Biochemist: A phenylalanine sits in a loop in the middle of this site, with helices on either side. The target is a phage gp6-like head-tail connector protein, and the binder is a 93-residue minibinder.

Target sequence: MMISIEDIRNNCRIDDDSEDDLLRIYLAAAQETVKQFTGRNWYENEVPDTDPTGMLYNSAVDMAMLLLTANWYKNREAVSAINSAWLPFGVGFLLQPYRIMWGDS

Starting binder: PSFLDIYQEMNEVHQEHLEKAEKIPRREIPRLLRDFRRKNARILRRYRKDLSPGEFQLLKGLTEYTALEILGFNQAIQAGMKPEDVPPEIAPN

Predicted complex (target, then binder):
Amino acid sequence: MMISIEDIRNNCRIDDDSEDDLLRIYLAAAQETVKQFTGRNWYENEVPDTDPTGMLYNSAVDMAMLLLTANWYKNREAVSAINSAWLPFGVGFLLQPYRIMWGDS
Amino acid sequence: PSFLDIYQEMNEVHQEHLEKAEKIPRREIPRLLRDFRRKNARILRRYRKDLSPGEFQLLKGLTEYTALEILGFNQAIQAGMKPEDVPPEIAPN
């Protein structure tokens, strides 16, 4: 299952929905980061037969996306946060097991 | 403090050390990494009672993985790569 905007609000201690459009941008960026880092497409419910390397979202990837969005929200004055090649503390560890490798796919 | 509050404190240490790793020569990295580990260990000691055993072990493990990322980042910079071009999967040899 994939995290929601409400999950992000609760974990960032945001009391209302006034910044939800910004959080949607961060969540979309987090999804793209997961996709690019792992080399896979990620799905909520089922992986299409046409995508043999696709995976379902899981708790580790959900945690990685939460940490990404929380980091960008904390630093939202810094334009470069979304475009940075640097992953926040620990995100690479959470995603590394799901990277496509020769001989595994 | 919540798990995420403690994580964010450690993430600030990480960001500070990445900024330094961009600017120092390779010979200075062991000292930088010792400082990185020391600061994160201090955070974990300060909040030990606020973390479950699993949360504690996770953050401790993330420190060691992240130390390797900082080393790999510096090695890429010293080899002439621009910071924006360093892929996040670079690991030291």

How do they meet?

Structural biologist: All structures and binding outcomes here are computed, not measured. That residue is target Phe89, surrounded by binder Tyr7, Met10, Asn11 and His14 from helix 1, Phe36 from helix 2, and Leu62 and Thr66 from helix 3.

Biochemist: How does Q8F rate as a change to binding?

Structural biologist: Beneficial, the prediction says. In helix 1, binder Gln8 rests against target Lys74 alone, whereas phenylalanine also reaches Ala70 and Asn71. The ring probably buries more of that helix. Contacts shift elsewhere too: binder Tyr7 gains a hydrogen bond to target Asn71, while binder Asn11 and His14 lose theirs to the target's Phe89 backbone. This design becomes the parent.

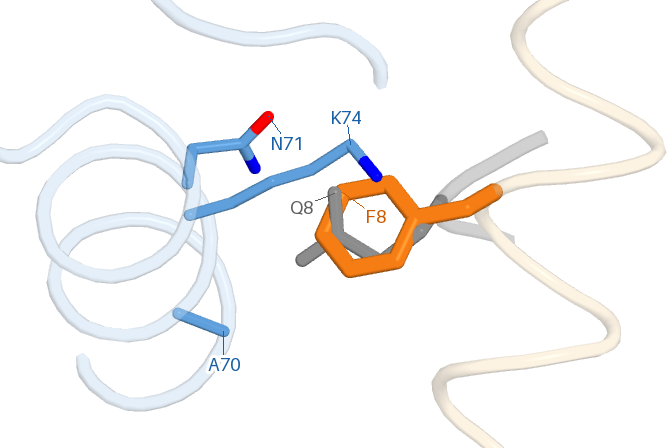
Q8F beside target Ala70, Asn71 and Lys74, with the old side chain gray, the new one orange and target residues blue. These views use one predicted model apiece and draw its polar contacts as dashes; some don't hold up in repeat predictions, and the text doesn't count them.

Biochemist: What is the expected outcome of N11W?

Structural biologist: Probably unchanged binding. Binder Asn11 lies against target Phe89. Tryptophan keeps that contact, touches target Lys74 and hydrogen-bonds to Asn71, yet the additions bring no clear benefit. The parent keeps asparagine.

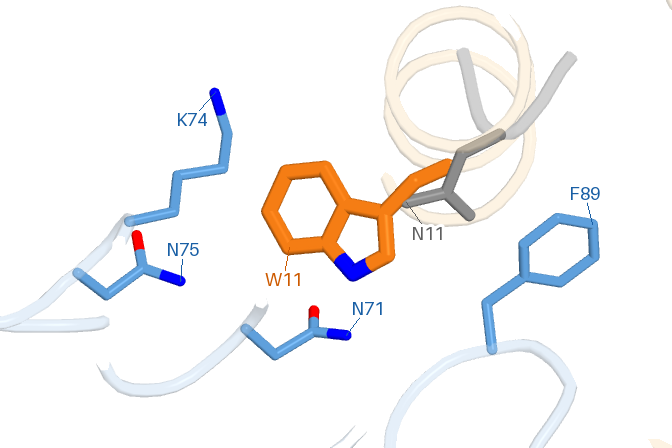
N11W with target Asn71, Lys74, Asn75 and Phe89.

Biochemist: Does F8I help, hurt or make no difference?

Structural biologist: It is predicted to hurt badly. Binder Phe8 spans target Ala70, Asn71 and Lys74, but with isoleucine the binder cannot be placed reliably. A side chain that branches close to the backbone may fit here less well than either glutamine or a flat ring. Phe8 stays.

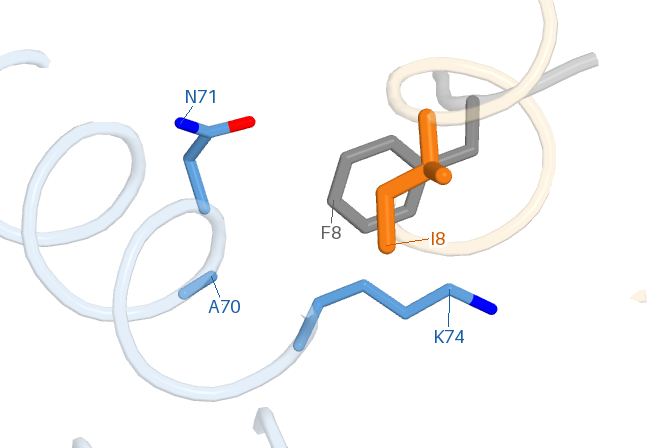
F8I with target Ala70, Asn71 and Lys74.

Biochemist: Does the Y7F design gain or lose affinity?

Structural biologist: It loses a great deal of predicted affinity. Binder Tyr7 lies against target Leu67 and Phe89, hydrogen-bonding to Asn71 and the Phe89 backbone. Removing its hydroxyl leaves no convincing complex. Placing a large ring beside those polar groups with nothing to bond to them may be costly, so tyrosine remains.

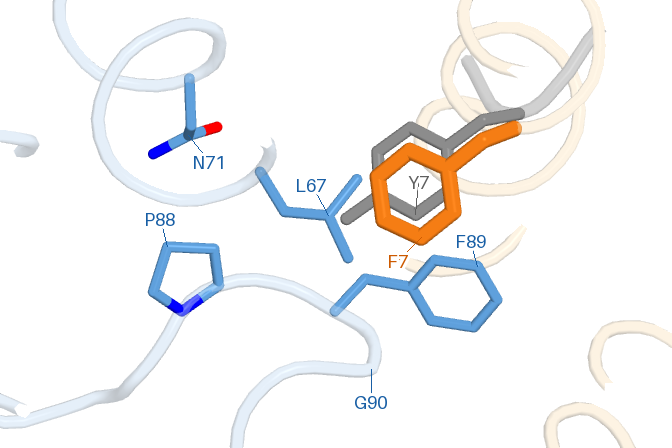
Y7F with target Leu67, Asn71 and Phe89.

Biochemist: How does A91L change binding?

Structural biologist: It boosts modelled binding. Neither alanine nor leucine at this binder loop position touches the target consistently, so the contacts do not explain the gain. The parent now carries Q8F/A91L.

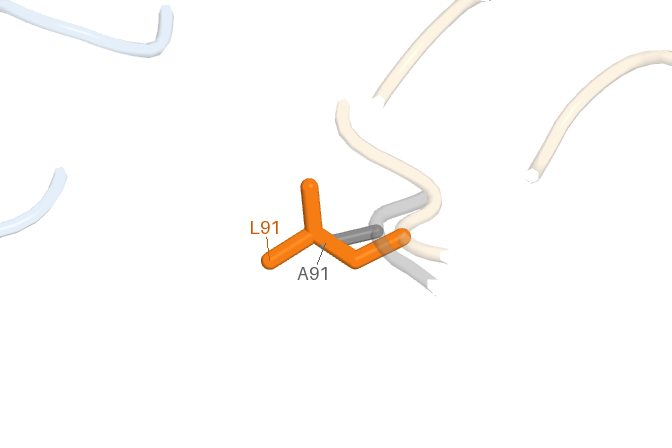
A91L, with the old binder laid onto the new pose and no target residue near enough to draw.

Biochemist: How would you rate Y65I?

Structural biologist: Very harmful, going by the prediction. Binder Tyr65, on helix 3, covers target Gly92 and Phe93, and the isoleucine design finds no dependable binding arrangement. Its branched shape may sit awkwardly where a ring lies flat. The mutation is dropped.

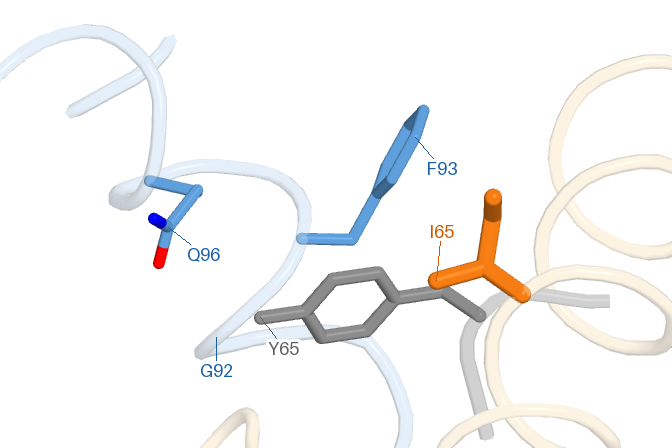
Y65I with target Gly92, Phe93 and Gln96.

Biochemist: What should we expect from T66A?

Structural biologist: Probably much the same binding. Alanine touches target Phe89 as binder Thr66 does, and neighbouring Tyr65 picks up target Gln96. The threonine hydroxyl seems dispensable, but the parent stays as it is.

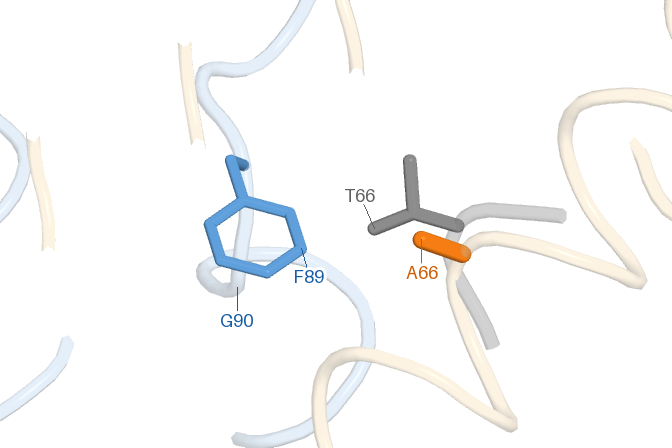
T66A with target Phe89 and Gly90.

Biochemist: Is F3I helpful, hurtful or neutral?

Structural biologist: It hurts predicted binding. Near the start of helix 1, binder Phe3 meets target Met63, and so does isoleucine. The ring may cover the methionine better, though the contacts alone do not show why the two differ. Phe3 is kept.

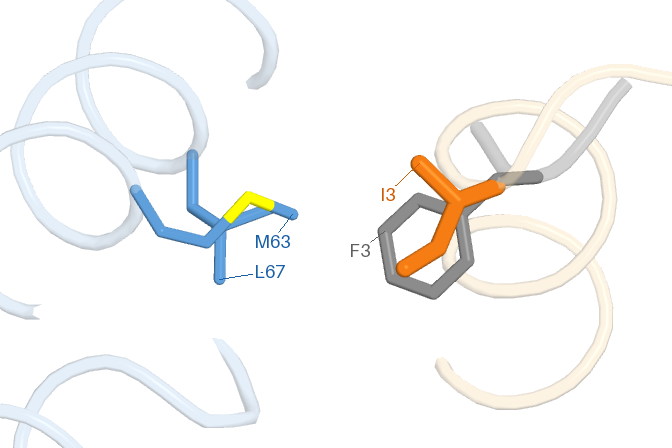
F3I with target Met63 and Leu67.

Biochemist: Is affinity gained or lost with E69D?

Structural biologist: Lost, according to the calculation. Aspartate keeps the charge on a shorter side chain, but neither residue at this helix 3 position has a lasting contact with the target, which leaves the loss unexplained. The binder retains Glu69.

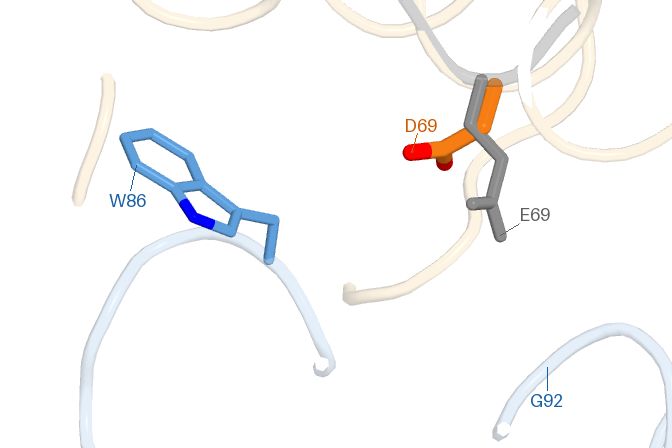
E69D with target Trp86 and Gly92.

Biochemist: Briefly, what does Y7H do to binding?

Structural biologist: It erodes computed binding. Histidine still touches target Leu67 and Phe89 and bonds to the Phe89 backbone, but the hydrogen bond to target Asn71 goes. Binder Phe8 also loses target Ala70 and Asn71. The smaller ring may hold this stretch of helix 1 less well, despite a new salt bridge from binder Asp5 to target Lys74. The parent is unchanged.

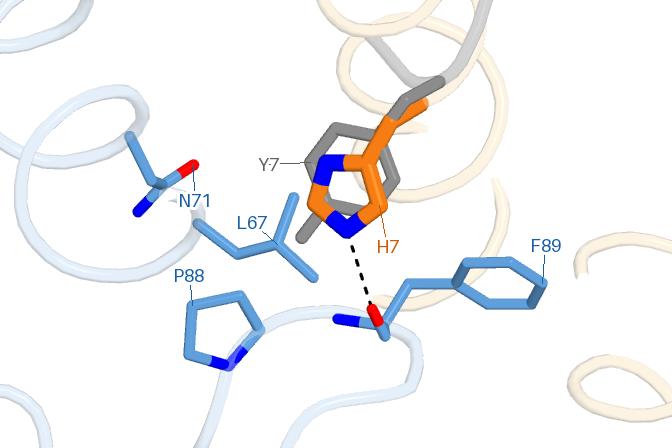
Y7H with target Leu67, Asn71, Pro88 and Phe89.

Biochemist: How does P88N rate as a modification to the binder?

Structural biologist: Most likely neutral, as modelled. Proline and asparagine both lean on target Leu87 from this binder loop, so that contact does not appear to need the proline ring. The mutation is not carried forward.

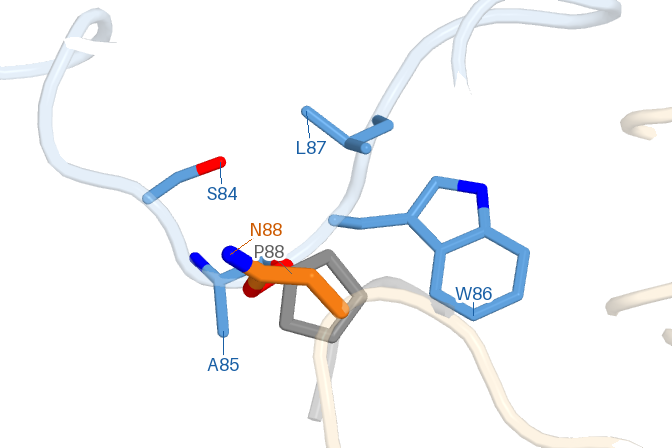
Binder P88N with target Ala85, Trp86 and Leu87.

Biochemist: What outcome is expected for Y65Q?

Structural biologist: Probably diminished binding. Glutamine keeps the tyrosine's contact with target Phe93 but gives up Gly92. A flexible polar chain may be a poorer cover for that patch than a ring. Binder Tyr65 stays.

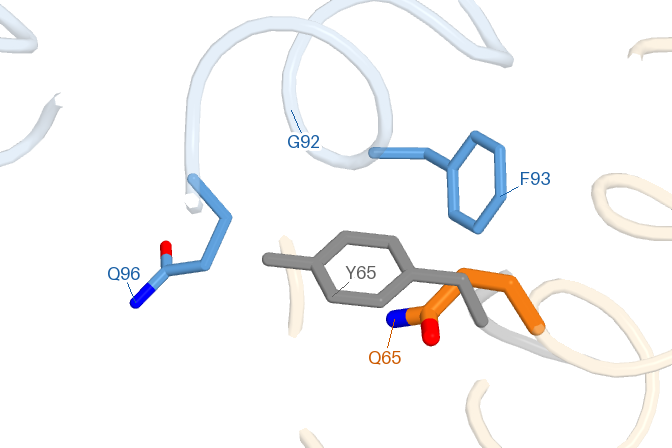
Y65Q with target Gly92, Phe93 and Gln96.

Biochemist: Does T66W help or hurt, or is it neutral?

Structural biologist: It hurts severely in the prediction. Threonine and alanine both fit against target Phe89, whereas tryptophan yields no trustworthy complex. The likely reading is that there is too little room for an indole. The binder keeps Thr66.

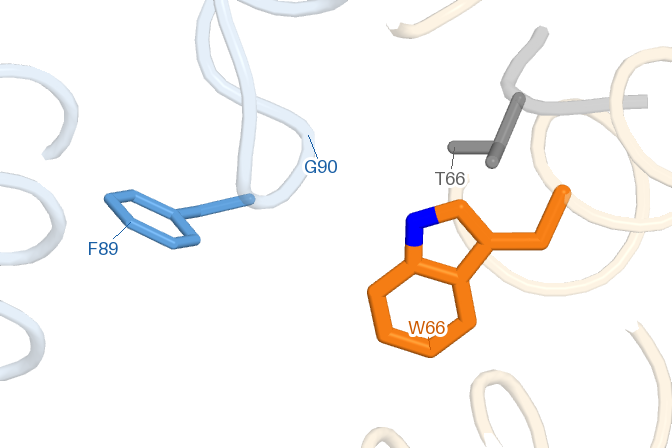
T66W with target Phe89 and Gly90.

Biochemist: Tell me whether L62M gains or loses affinity.

Structural biologist: It gains predicted affinity by a wide margin. Binder Leu62 contacts target Phe89, Gly90 and Phe93, and methionine holds all of these while extending to Leu94. Its longer, unbranched chain plausibly threads further into this hydrophobic patch. Binder Phe36 and Asn11 also regain, respectively, packing and a backbone hydrogen bond with target Phe89, although binder Tyr7 loses its bond to target Asn71. The parent becomes Q8F/L62M/A91L.

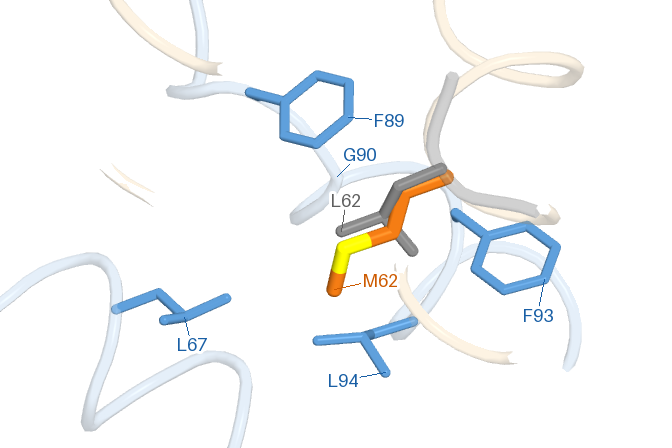
L62M with target Phe89, Gly90, Phe93 and Leu94.

Biochemist: In short, how does Y65G affect binding?

Structural biologist: It leaves modelled binding about as it is. In this parent, binder Tyr65 covers target Gly92, Phe93 and Gln96 and hydrogen-bonds to Gln96, while glycine only grazes Phe93. However, binder Thr66 and Glu69 form hydrogen bonds to the backbone of target Gly90 and Phe93, respectively. Removing the side chain may let the helix settle in a way that isoleucine and glutamine do not, though those designs have a different parent. Tyrosine is retained.

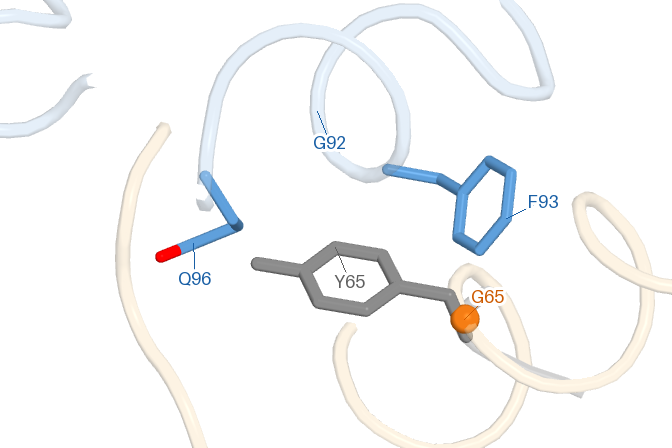
Y65G with target Gly92, Phe93 and Gln96.

Biochemist: What is your rating of Y7V?

Structural biologist: Harmful, the prediction suggests. Valine still touches target Leu67 but loses the tyrosine's packing and backbone hydrogen bond with Phe89, presumably because it is short and nonpolar. Binder Leu4 also loses target Cys12. The parent keeps Tyr7.

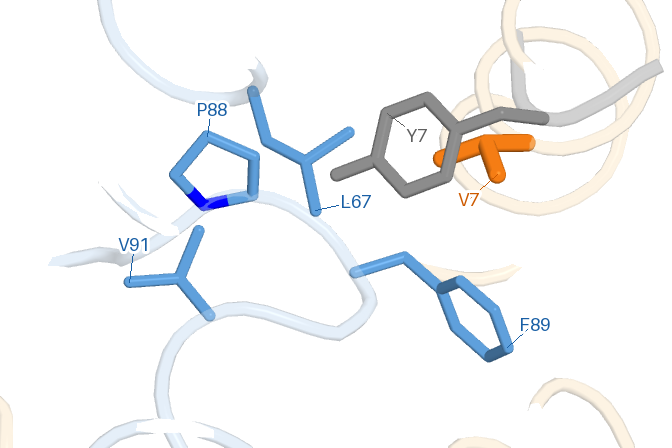
Y7V with target Leu67, Pro88, Phe89 and Val91.

Biochemist: Which design ranks highest overall?

Structural biologist: Q8F/L62M/A91L. It is predicted to bind far better than the start, and its interface is modelled with confidence.

Its sequence: PSFLDIYFEMNEVHQEHLEKAEKIPRREIPRLLRDFRRKNARILRRYRKDLSPGEFQLLKGMTEYTALEILGFNQAIQAGMKPEDVPPEILPN

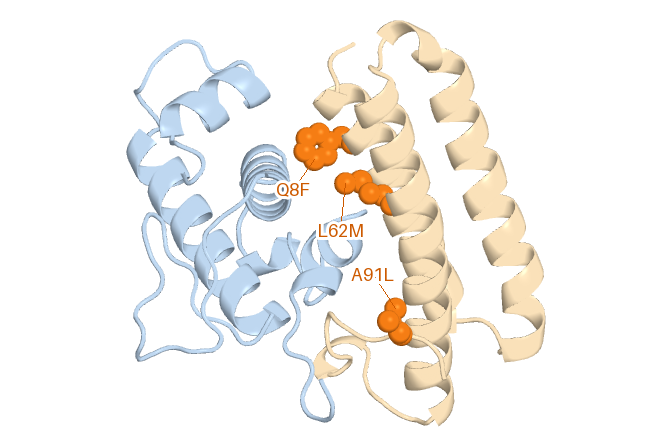
The whole final complex, with the target pale blue, the binder pale orange and side chains that differ from the start as orange spheres.

Biochemist: So what does this target want from a binder?

Structural biologist: The predictions favor enclosing target Phe89 with side chains while hydrogen-bonding to its backbone. On binder helix 1, that means tyrosine at position 7, where it combines reach, a ring and a polar tip, and where phenylalanine, histidine and valine all fall short. Phenylalanine is preferred at position 8, against target Ala70, Asn71 and Lys74, and at position 3, against target Met63.

On helix 3, they favor flexible, hydrophobic methionine at 62, reaching target Leu94, and a small residue at 66. Position 65 takes tyrosine, or glycine at least alongside Met62. Binder Leu91 and Glu69 are also preferred, for reasons the contacts do not reveal.

They argue most strongly against isoleucine at 8 or 65, tryptophan at 66 and phenylalanine at 7. Extra contacts alone, as with tryptophan at binder position 11, need not improve predicted binding.